Side-chain recognition between a nanobody and a Brevibacillus reuszeri protein

The target is a hemoglobin-interacting domain-containing protein from Brevibacillus reuszeri, or possibly one domain of it. Its site spans helices, strands and loops, mixing hydrophobic and polar side chains with exposed backbone.

Target sequence: MPAPDVTATATASRDVVFTFSTDAEGEAWRTNITGIYIDGNNRNYLPYFTINNAGTLATDGMGWSAGSTFTFIVKSNGYRDVVKTVTIPS

Starting nanobody: QVQLQESGGGLVQPGGSLRLSCAASGSTSGIRAMGWYRQAPGKQRELVAAITSGGDIDYADSVKGRFTISRDNAKNTVYLQMNSLKPEDTAVYYCTALDGVYAVRYWGQGTQVTVSS

Modelled complex:
């Protein structure tokens, strides 16, 4: 199934935020997430992310490397992968 | 919707071992990951170890080879076996669970681990 529209941003505090819809499709997608990966790396970063409200999935205090660009892959069972490239501010 | 009950903390000498347990109860079917964070006085809270519902495991570099996370799926319980403990491991250890259904991360109340001679 196609994933919902997801946006990815980096915060000034060097965290990563995915934002997605809160409708039934967004809810179904987020409840089936099994992992979050960086391209070229088999480490599952899902445990570093928090869903504190409907519609966001974010790290809190992770401190991703300043100035680096990461391609994140969010996997959800039954959905196409969400692939987003994020540059961390310097 | 999810309650986390921690146990197993205490005082131990350097080189010693402890096993922490965390049982999840309530509406647990949506849990995508469980694990342990720790916070020492004056320091930021850090991830120690985590296990996903699919069985992927991650450790902080400072504990690799010394700590082992495991899960008993029948009991919705995660364990942290801590071996070769160092004074630097002294902290409050918090169990955590990431729930995708309720869009929330749950925290336990914390258990003190003190490594001192």
């Amino acid at each position: 199934m196609p994933a919902p529209d997801v946006t990815a941003t980096a915060t000034a505090s060097r965290d990563v935020v995915f934002t997605f819809s809160t409708d039934a499709e967004g809810e179904a997608w987020r409840t089936n997430i099994t992992g979050i990966y960086i391209d070229g790396n088999n480490r599952n970063y899902l445990p570093y992310f928090t869903i504190n409200n409907a519609g966001t999935l974010a790290t809190d205090g992770m401190g991703w490397s300043a100035g680096s660009t990461f391609t994140f892959i969010v996997k959800s069972n039954g959905y196409r992968d969400v692939v987003k490239t994020v540059t961390i501010p310097s | 919707q999810v309650q986390l009950q921690e146990s197993g903390g205490g005082l131990v000498q350097p080189g010693g071992s402890l096993r922490l347990s965390c049982a999840a109860s309530g509406s647990t079917s949506g849990i995508r990951a469980m694990g342990w964070y720790r916070q020492a006085p004056g320091k930021q809270r850090e991830l120690v170890a985590a296990i996903t519902s699919g069985g992927d495991i991650d450790y902080a570099d400072s504990v690799k080879g010394r700590f082992t996370i495991s899960r008993d799926n029948a009991k919705n319980t995660v364990y942290l076996q801590m071996n070769s403990l160092k004074p630097e491991d002294t902290a409050v250890y918090y169990c955590t669970a990431l729930d995708g259904v309720y869009a929330v991360r749950y925290w336990g109340q914390g258990t003190q681990v003190t490594v001192s001679s």

All structures and binding outcomes here are computed, not measured. Numbering is sequential along each chain, following no antibody scheme. Each round alters the parent, the best design so far. Substituted residues are the binder's, and the residues they contact are the target's.

Round 1. G100A and A103L alter CDR3, where Gly100 hydrogen-bonds through its backbone to target Arg30 and Ala103 lies against Ile51 and Asn53. Predicted binding strength is lower than the parent's. No reliable pose emerges, so the cause is unclear.

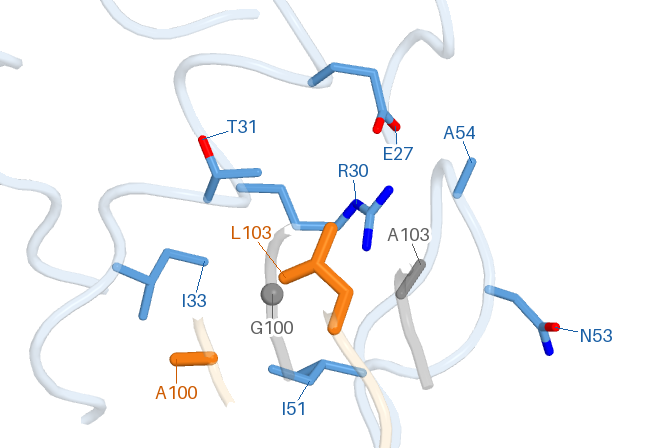
G100A and A103L near target Arg30, Ile51 and Asn53, with old side chains gray, new ones orange and target residues blue. Here and below, any dashes link polar atoms that lie close in one sampled model; a bond that most other predictions lack is treated as absent in the text.

Round 2. R32I removes a CDR1 side chain that bonds to the target's Thr31 backbone, while G100E and V101Y replace residues whose backbones bond to Arg30. This sequence is predicted to bind more loosely. Its placement is uncertain, and no single substitution can be blamed.

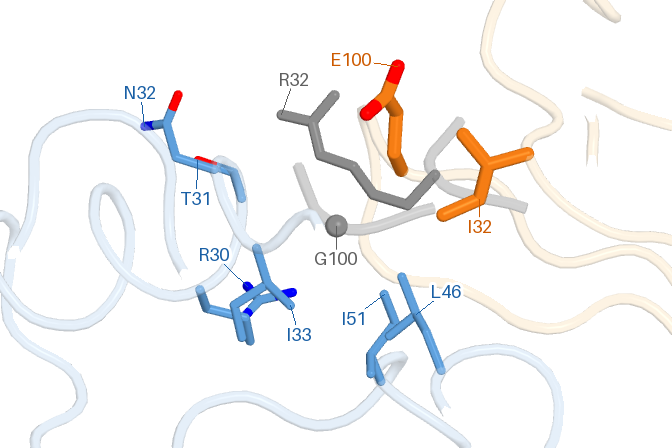
R32I and G100E near target Arg30, Thr31 and Ile33.

Round 3. V101P alone replaces the valine whose backbone meets target Arg30. The computed verdict is a probable loss in affinity. The variant finds no dependable pose; proline may restrict the loop unfavorably.

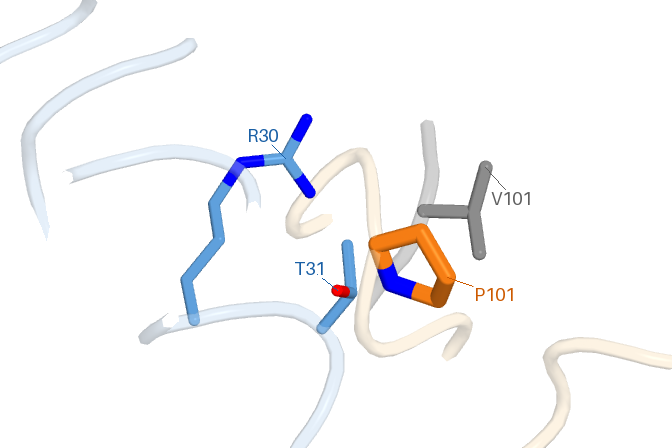
V101P, overlaid on the parent's pose, beside target Arg30 and Thr31.

Round 4. D56W replaces a CDR2 aspartate bonded to target Tyr37 and Asn44, and R105Y a CDR3 arginine bonded to the Pro47 and Phe49 backbone. The pair is expected to make binding less potent. No pose is trustworthy, but bulky rings plausibly fail to reproduce these polar contacts.

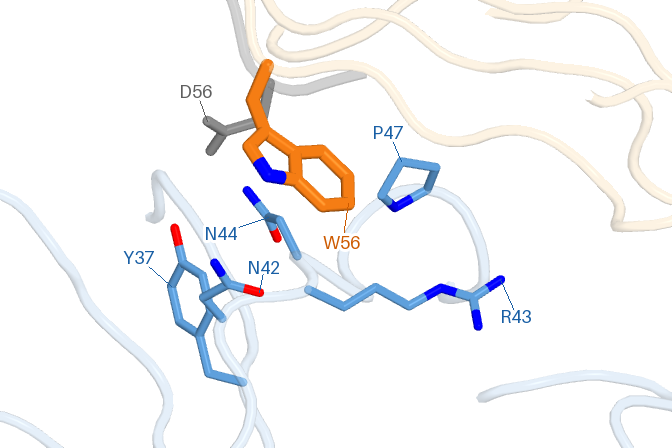
D56W, overlaid on the parent's pose, near target Tyr37 and Asn44.

Round 5. G100Y adds an aromatic side chain where glycine offers only its backbone bond to target Arg30. Predicted binding strength is far higher, and the variant becomes the parent. Tyr100 keeps that bond, nestles against Ile33, Leu46, Ile51 and Leu57, and hydrogen-bonds to the Phe49 backbone. Covering this hydrophobic patch probably outweighs the bonds lost from binder Asp56 to Tyr37 and from binder Arg105 to Phe49.

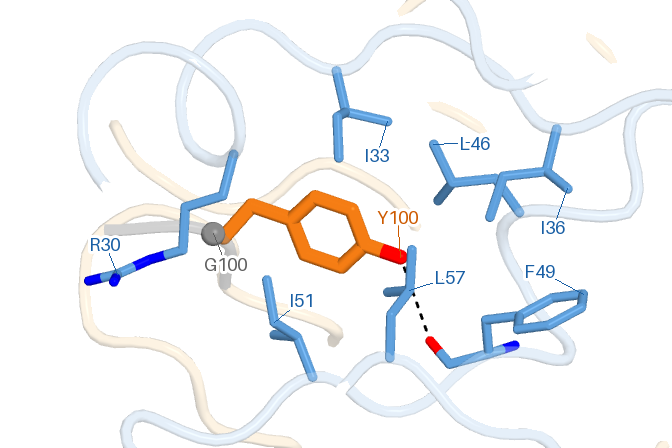
G100Y among target Ile33, Leu46, Phe49, Ile51 and Leu57.

Round 6. D56N exchanges carboxylate for amide at a residue that touches and hydrogen-bonds to target Asn44. The sequence is predicted to bind far more loosely. No convincing pose remains. Since size hardly changes, aspartate's charge or its ability to accept hydrogen bonds at both oxygens probably matters.

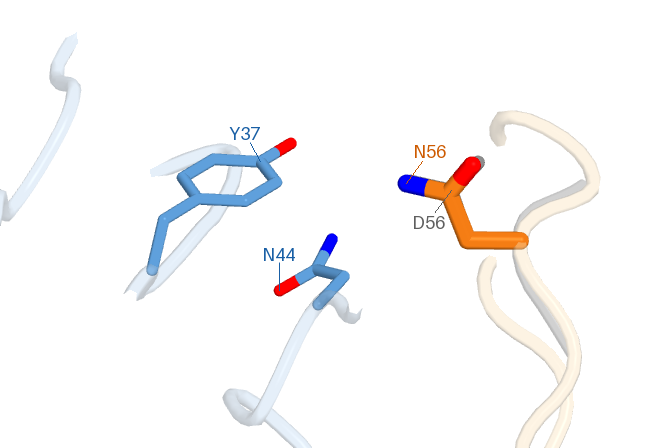
D56N, overlaid on the parent's pose, beside target Tyr37 and Asn44.

Round 7. Y100I, V101P and A103E replace the tyrosine on the hydrophobic patch, the valine against target Arg30 and Thr31, and the alanine along Ile51 to Asn53. The models point to a loss in affinity. Ile100 gives up Leu46, Ile51 and the Phe49 bond, Pro101 retains valine's contacts, and Glu103 forms a salt bridge with Arg30. That ion pair evidently cannot offset the combined costs.

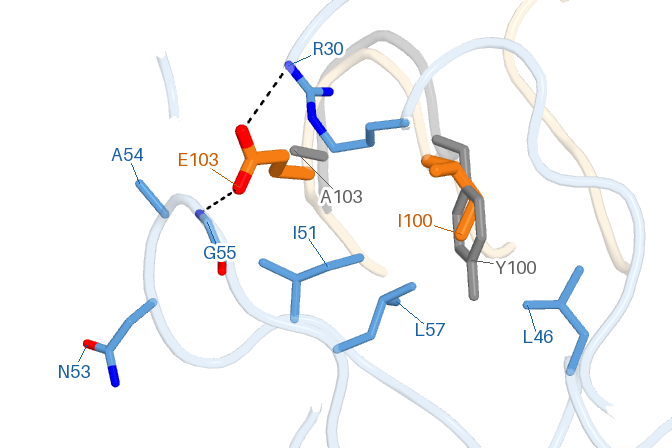
Y100I and A103E near target Arg30, Leu46, Ile51 and Leu57.

Round 8. Y100A removes the ring from the hydrophobic patch, and V104T replaces a valine that only grazes target Ile51. Together they are expected to make binding more potent, and both are carried forward. Ala100 keeps the Arg30 bond and touches Thr31, while Thr104 pairs backbone to backbone with Ile51. Binder Leu98 shifts onto Thr50 and Ile51, and Asp56 regains target Tyr37. Better seating of the loop may explain the gain, though neither substitution is isolated.

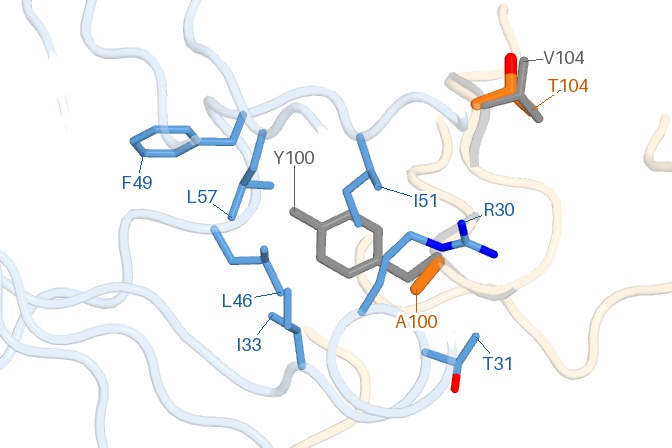
Y100A and V104T near target Arg30, Thr31 and Ile51.

Round 9. R32F, A103E and R105P replace the arginine bonded to target Thr31, the alanine against Arg30 and Ile51 to Asn53, and the arginine bonded to Pro47, Phe49 and Thr50. Predicted binding strength falls far below the parent's. The complex is poorly defined. Proline cannot supply arginine's hydrogen bonds, but any of the changes could contribute.

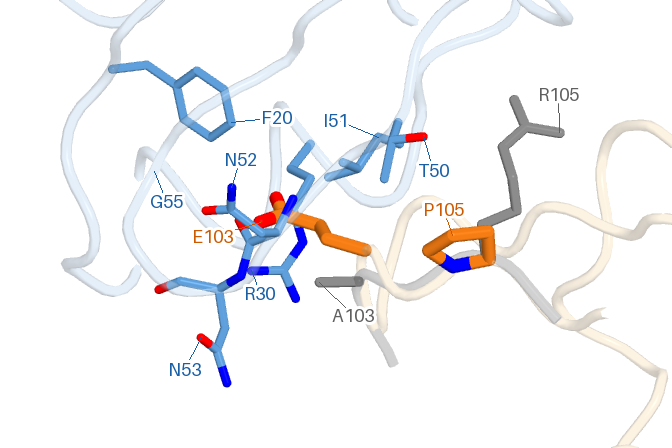
A103E and R105P, overlaid on the parent's pose, near target Arg30, Thr50 and Ile51.

Round 10. R32L, V101L and A103L place leucines where arginine bonds to target Thr31, valine meets Arg30 and Thr31, and alanine touches Arg30 and Ile51 to Asn53. This sequence is predicted to bind more tightly and becomes the parent. Leu32 rests on Thr31, Ile33 and Leu46, and Leu101 on Glu27 and Thr31. Leu103 extends to Phe20 and Thr22 and pairs with the Asn53 backbone, although binder Thr104 loses its Ile51 bond. Broader nonpolar packing is the likely shared benefit. Ala100 with Leu103 fared worse in round 1, so their value apparently depends on the other substitutions.

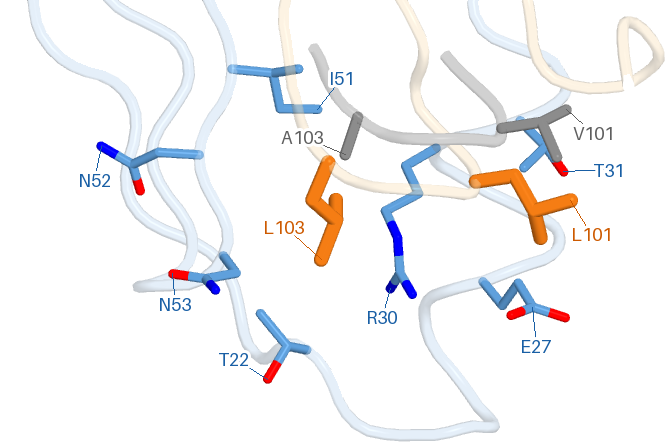
V101L and A103L near target Thr22, Glu27, Thr31 and Asn53.

Round 11. L98Y, A100L and R105N alter the CDR3 leucine on target Leu46, Thr50 and Ile51, the alanine against Arg30 and Thr31, and the arginine bonded to Pro47 and Phe49. The computed verdict is a large loss in affinity. With no credible pose, crowding and lost hydrogen bonds both remain possible causes.

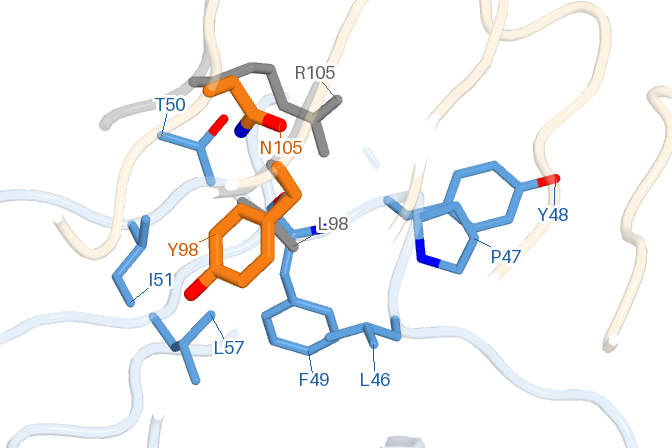
L98Y and R105N, overlaid on the parent's pose, near target Leu46, Pro47, Phe49 and Ile51.

Round 12. L98F alone enlarges the side chain lying on target Leu46, Thr50 and Ile51. It is expected to make binding far less potent. Phe98 keeps Leu46 and Ile51 but trades Thr50 for Leu57, and binder Leu32 loses touch with Leu46. The rigid ring seems to disturb neighboring packing despite being hydrophobic.

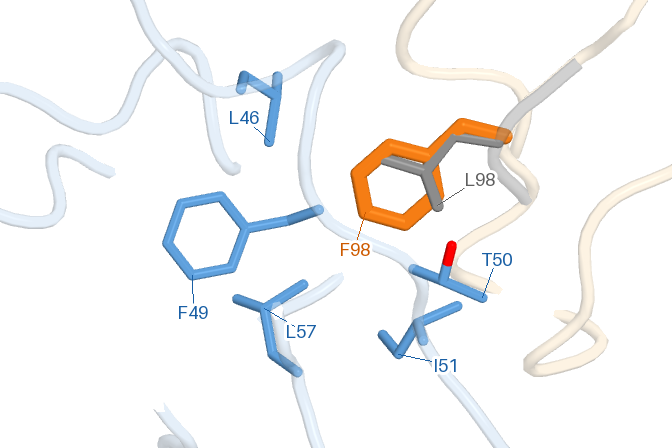
L98F among target Leu46, Thr50, Ile51 and Leu57.

Round 13. G30S changes a CDR1 glycine with no steady contact, D56N the aspartate bonded to target Tyr37 and Asn44, and L103A the leucine reaching Phe20 and Thr22. Predicted binding strength is far lower. No pose is secure. D56N, damaging alone in round 6, could suffice, and alanine's shorter reach may add to the loss.

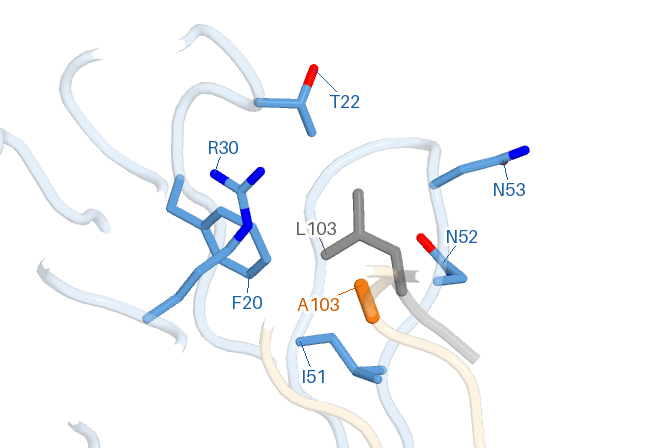
L103A, overlaid on the parent's pose, near target Phe20, Thr22 and Ile51.

Round 14. L98D puts a carboxylate in place of the leucine on target Leu46, Thr50 and Ile51. The sequence is predicted to bind far more loosely. It has no settled pose, probably because burying a charge against this largely nonpolar surface is costly.

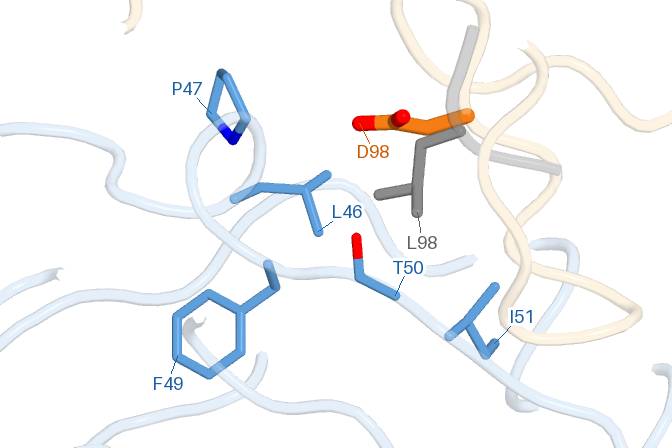
L98D, overlaid on the parent's pose, near target Leu46, Thr50 and Ile51.

Round 15. D56Q lengthens and neutralizes the partner of target Tyr37 and Asn44, while L98I moves the branch point of the side chain on Leu46, Thr50 and Ile51. The models indicate a large loss in affinity. Placement is unreliable, and the known sensitivity of position 56 leaves isoleucine's own effect unresolved.

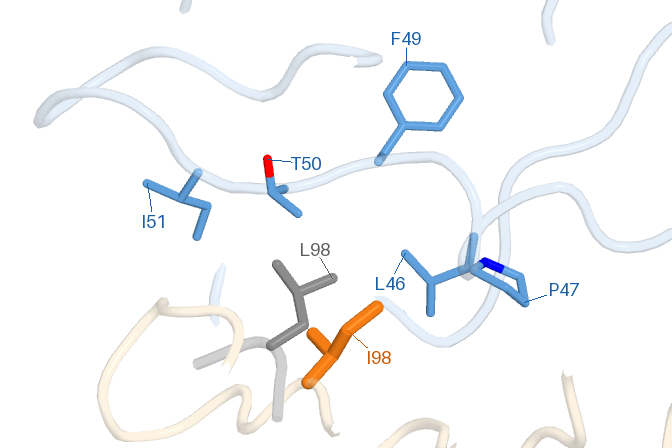
L98I near target Leu46, Thr50 and Ile51.

Round 16. R105N alone shortens the side chain bonded to the target's Pro47 and Phe49 backbone. It is expected to make binding far less potent. No firm pose results; asparagine probably lacks the reach and positive charge that suit arginine to backbone carbonyls.

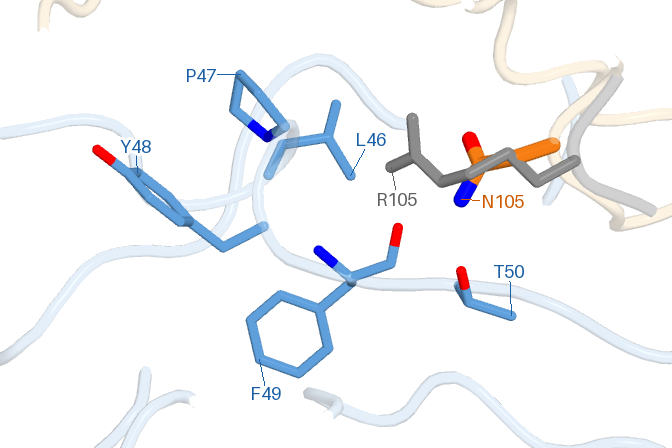
R105N, overlaid on the parent's pose, near target Pro47 and Phe49.

Round 17. D58S replaces a CDR2 aspartate that ion-pairs with target Arg43 and bonds to Tyr48, Y59M a tyrosine without steady contact, and L103R the leucine spanning Phe20 to Asn53. Predicted binding strength is far below the parent's. The pose is unresolved. Losing the salt bridge and bringing a positive charge near Arg30 are both plausible causes.

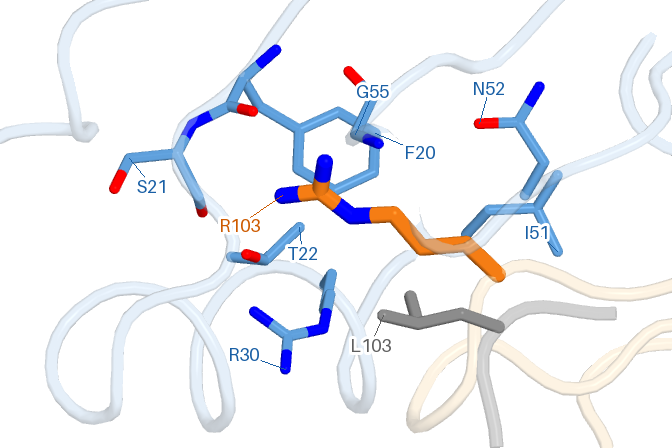
L103R, overlaid on the parent's pose, near target Phe20, Arg30 and Ile51.

The best design is that of round 10, carrying R32L, G100A, V101L, A103L and V104T. Its modelled interface is confident, and its predicted binding is far stronger than the starting nanobody's.

Final sequence: QVQLQESGGGLVQPGGSLRLSCAASGSTSGILAMGWYRQAPGKQRELVAAITSGGDIDYADSVKGRFTISRDNAKNTVYLQMNSLKPEDTAVYYCTALDALYLTRYWGQGTQVTVSS

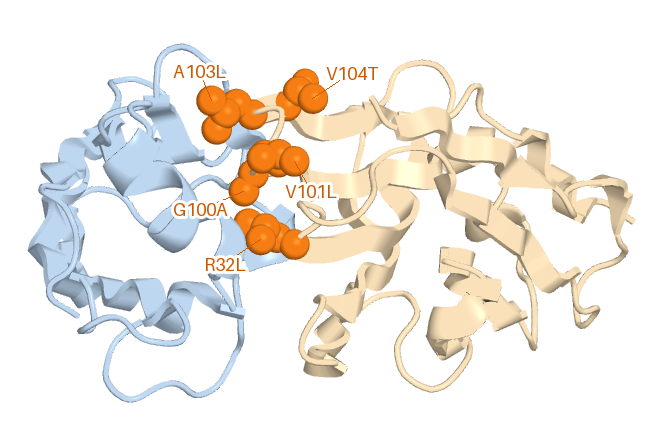
The final complex, with the target pale blue, the binder pale orange and side chains differing from the start as orange spheres.

The predictions favor nonpolar packing held by specific polar contacts. Binder position 98 suits leucine against target Leu46, Thr50 and Ile51. Leucines at 32, 101 and 103, supported only as a group, extend coverage over Thr31, Ile33 and Phe20. Position 100 keeps a backbone bond to target Arg30, with tyrosine helping in one setting and alanine, introduced alongside Thr104, serving in the best. Binder Leu47, Ala50 and Thr52, all untested, surround target Pro47.

The favored polar anchors are binder Asp56 for target Tyr37 and Asn44, Arg105 for the Pro47 and Phe49 backbone, and, on less direct evidence, Asp58 for Arg43 and Tyr48. The models argue against rings or negative charge at 98, proline at 101, and asparagine in place of Asp56 or Arg105.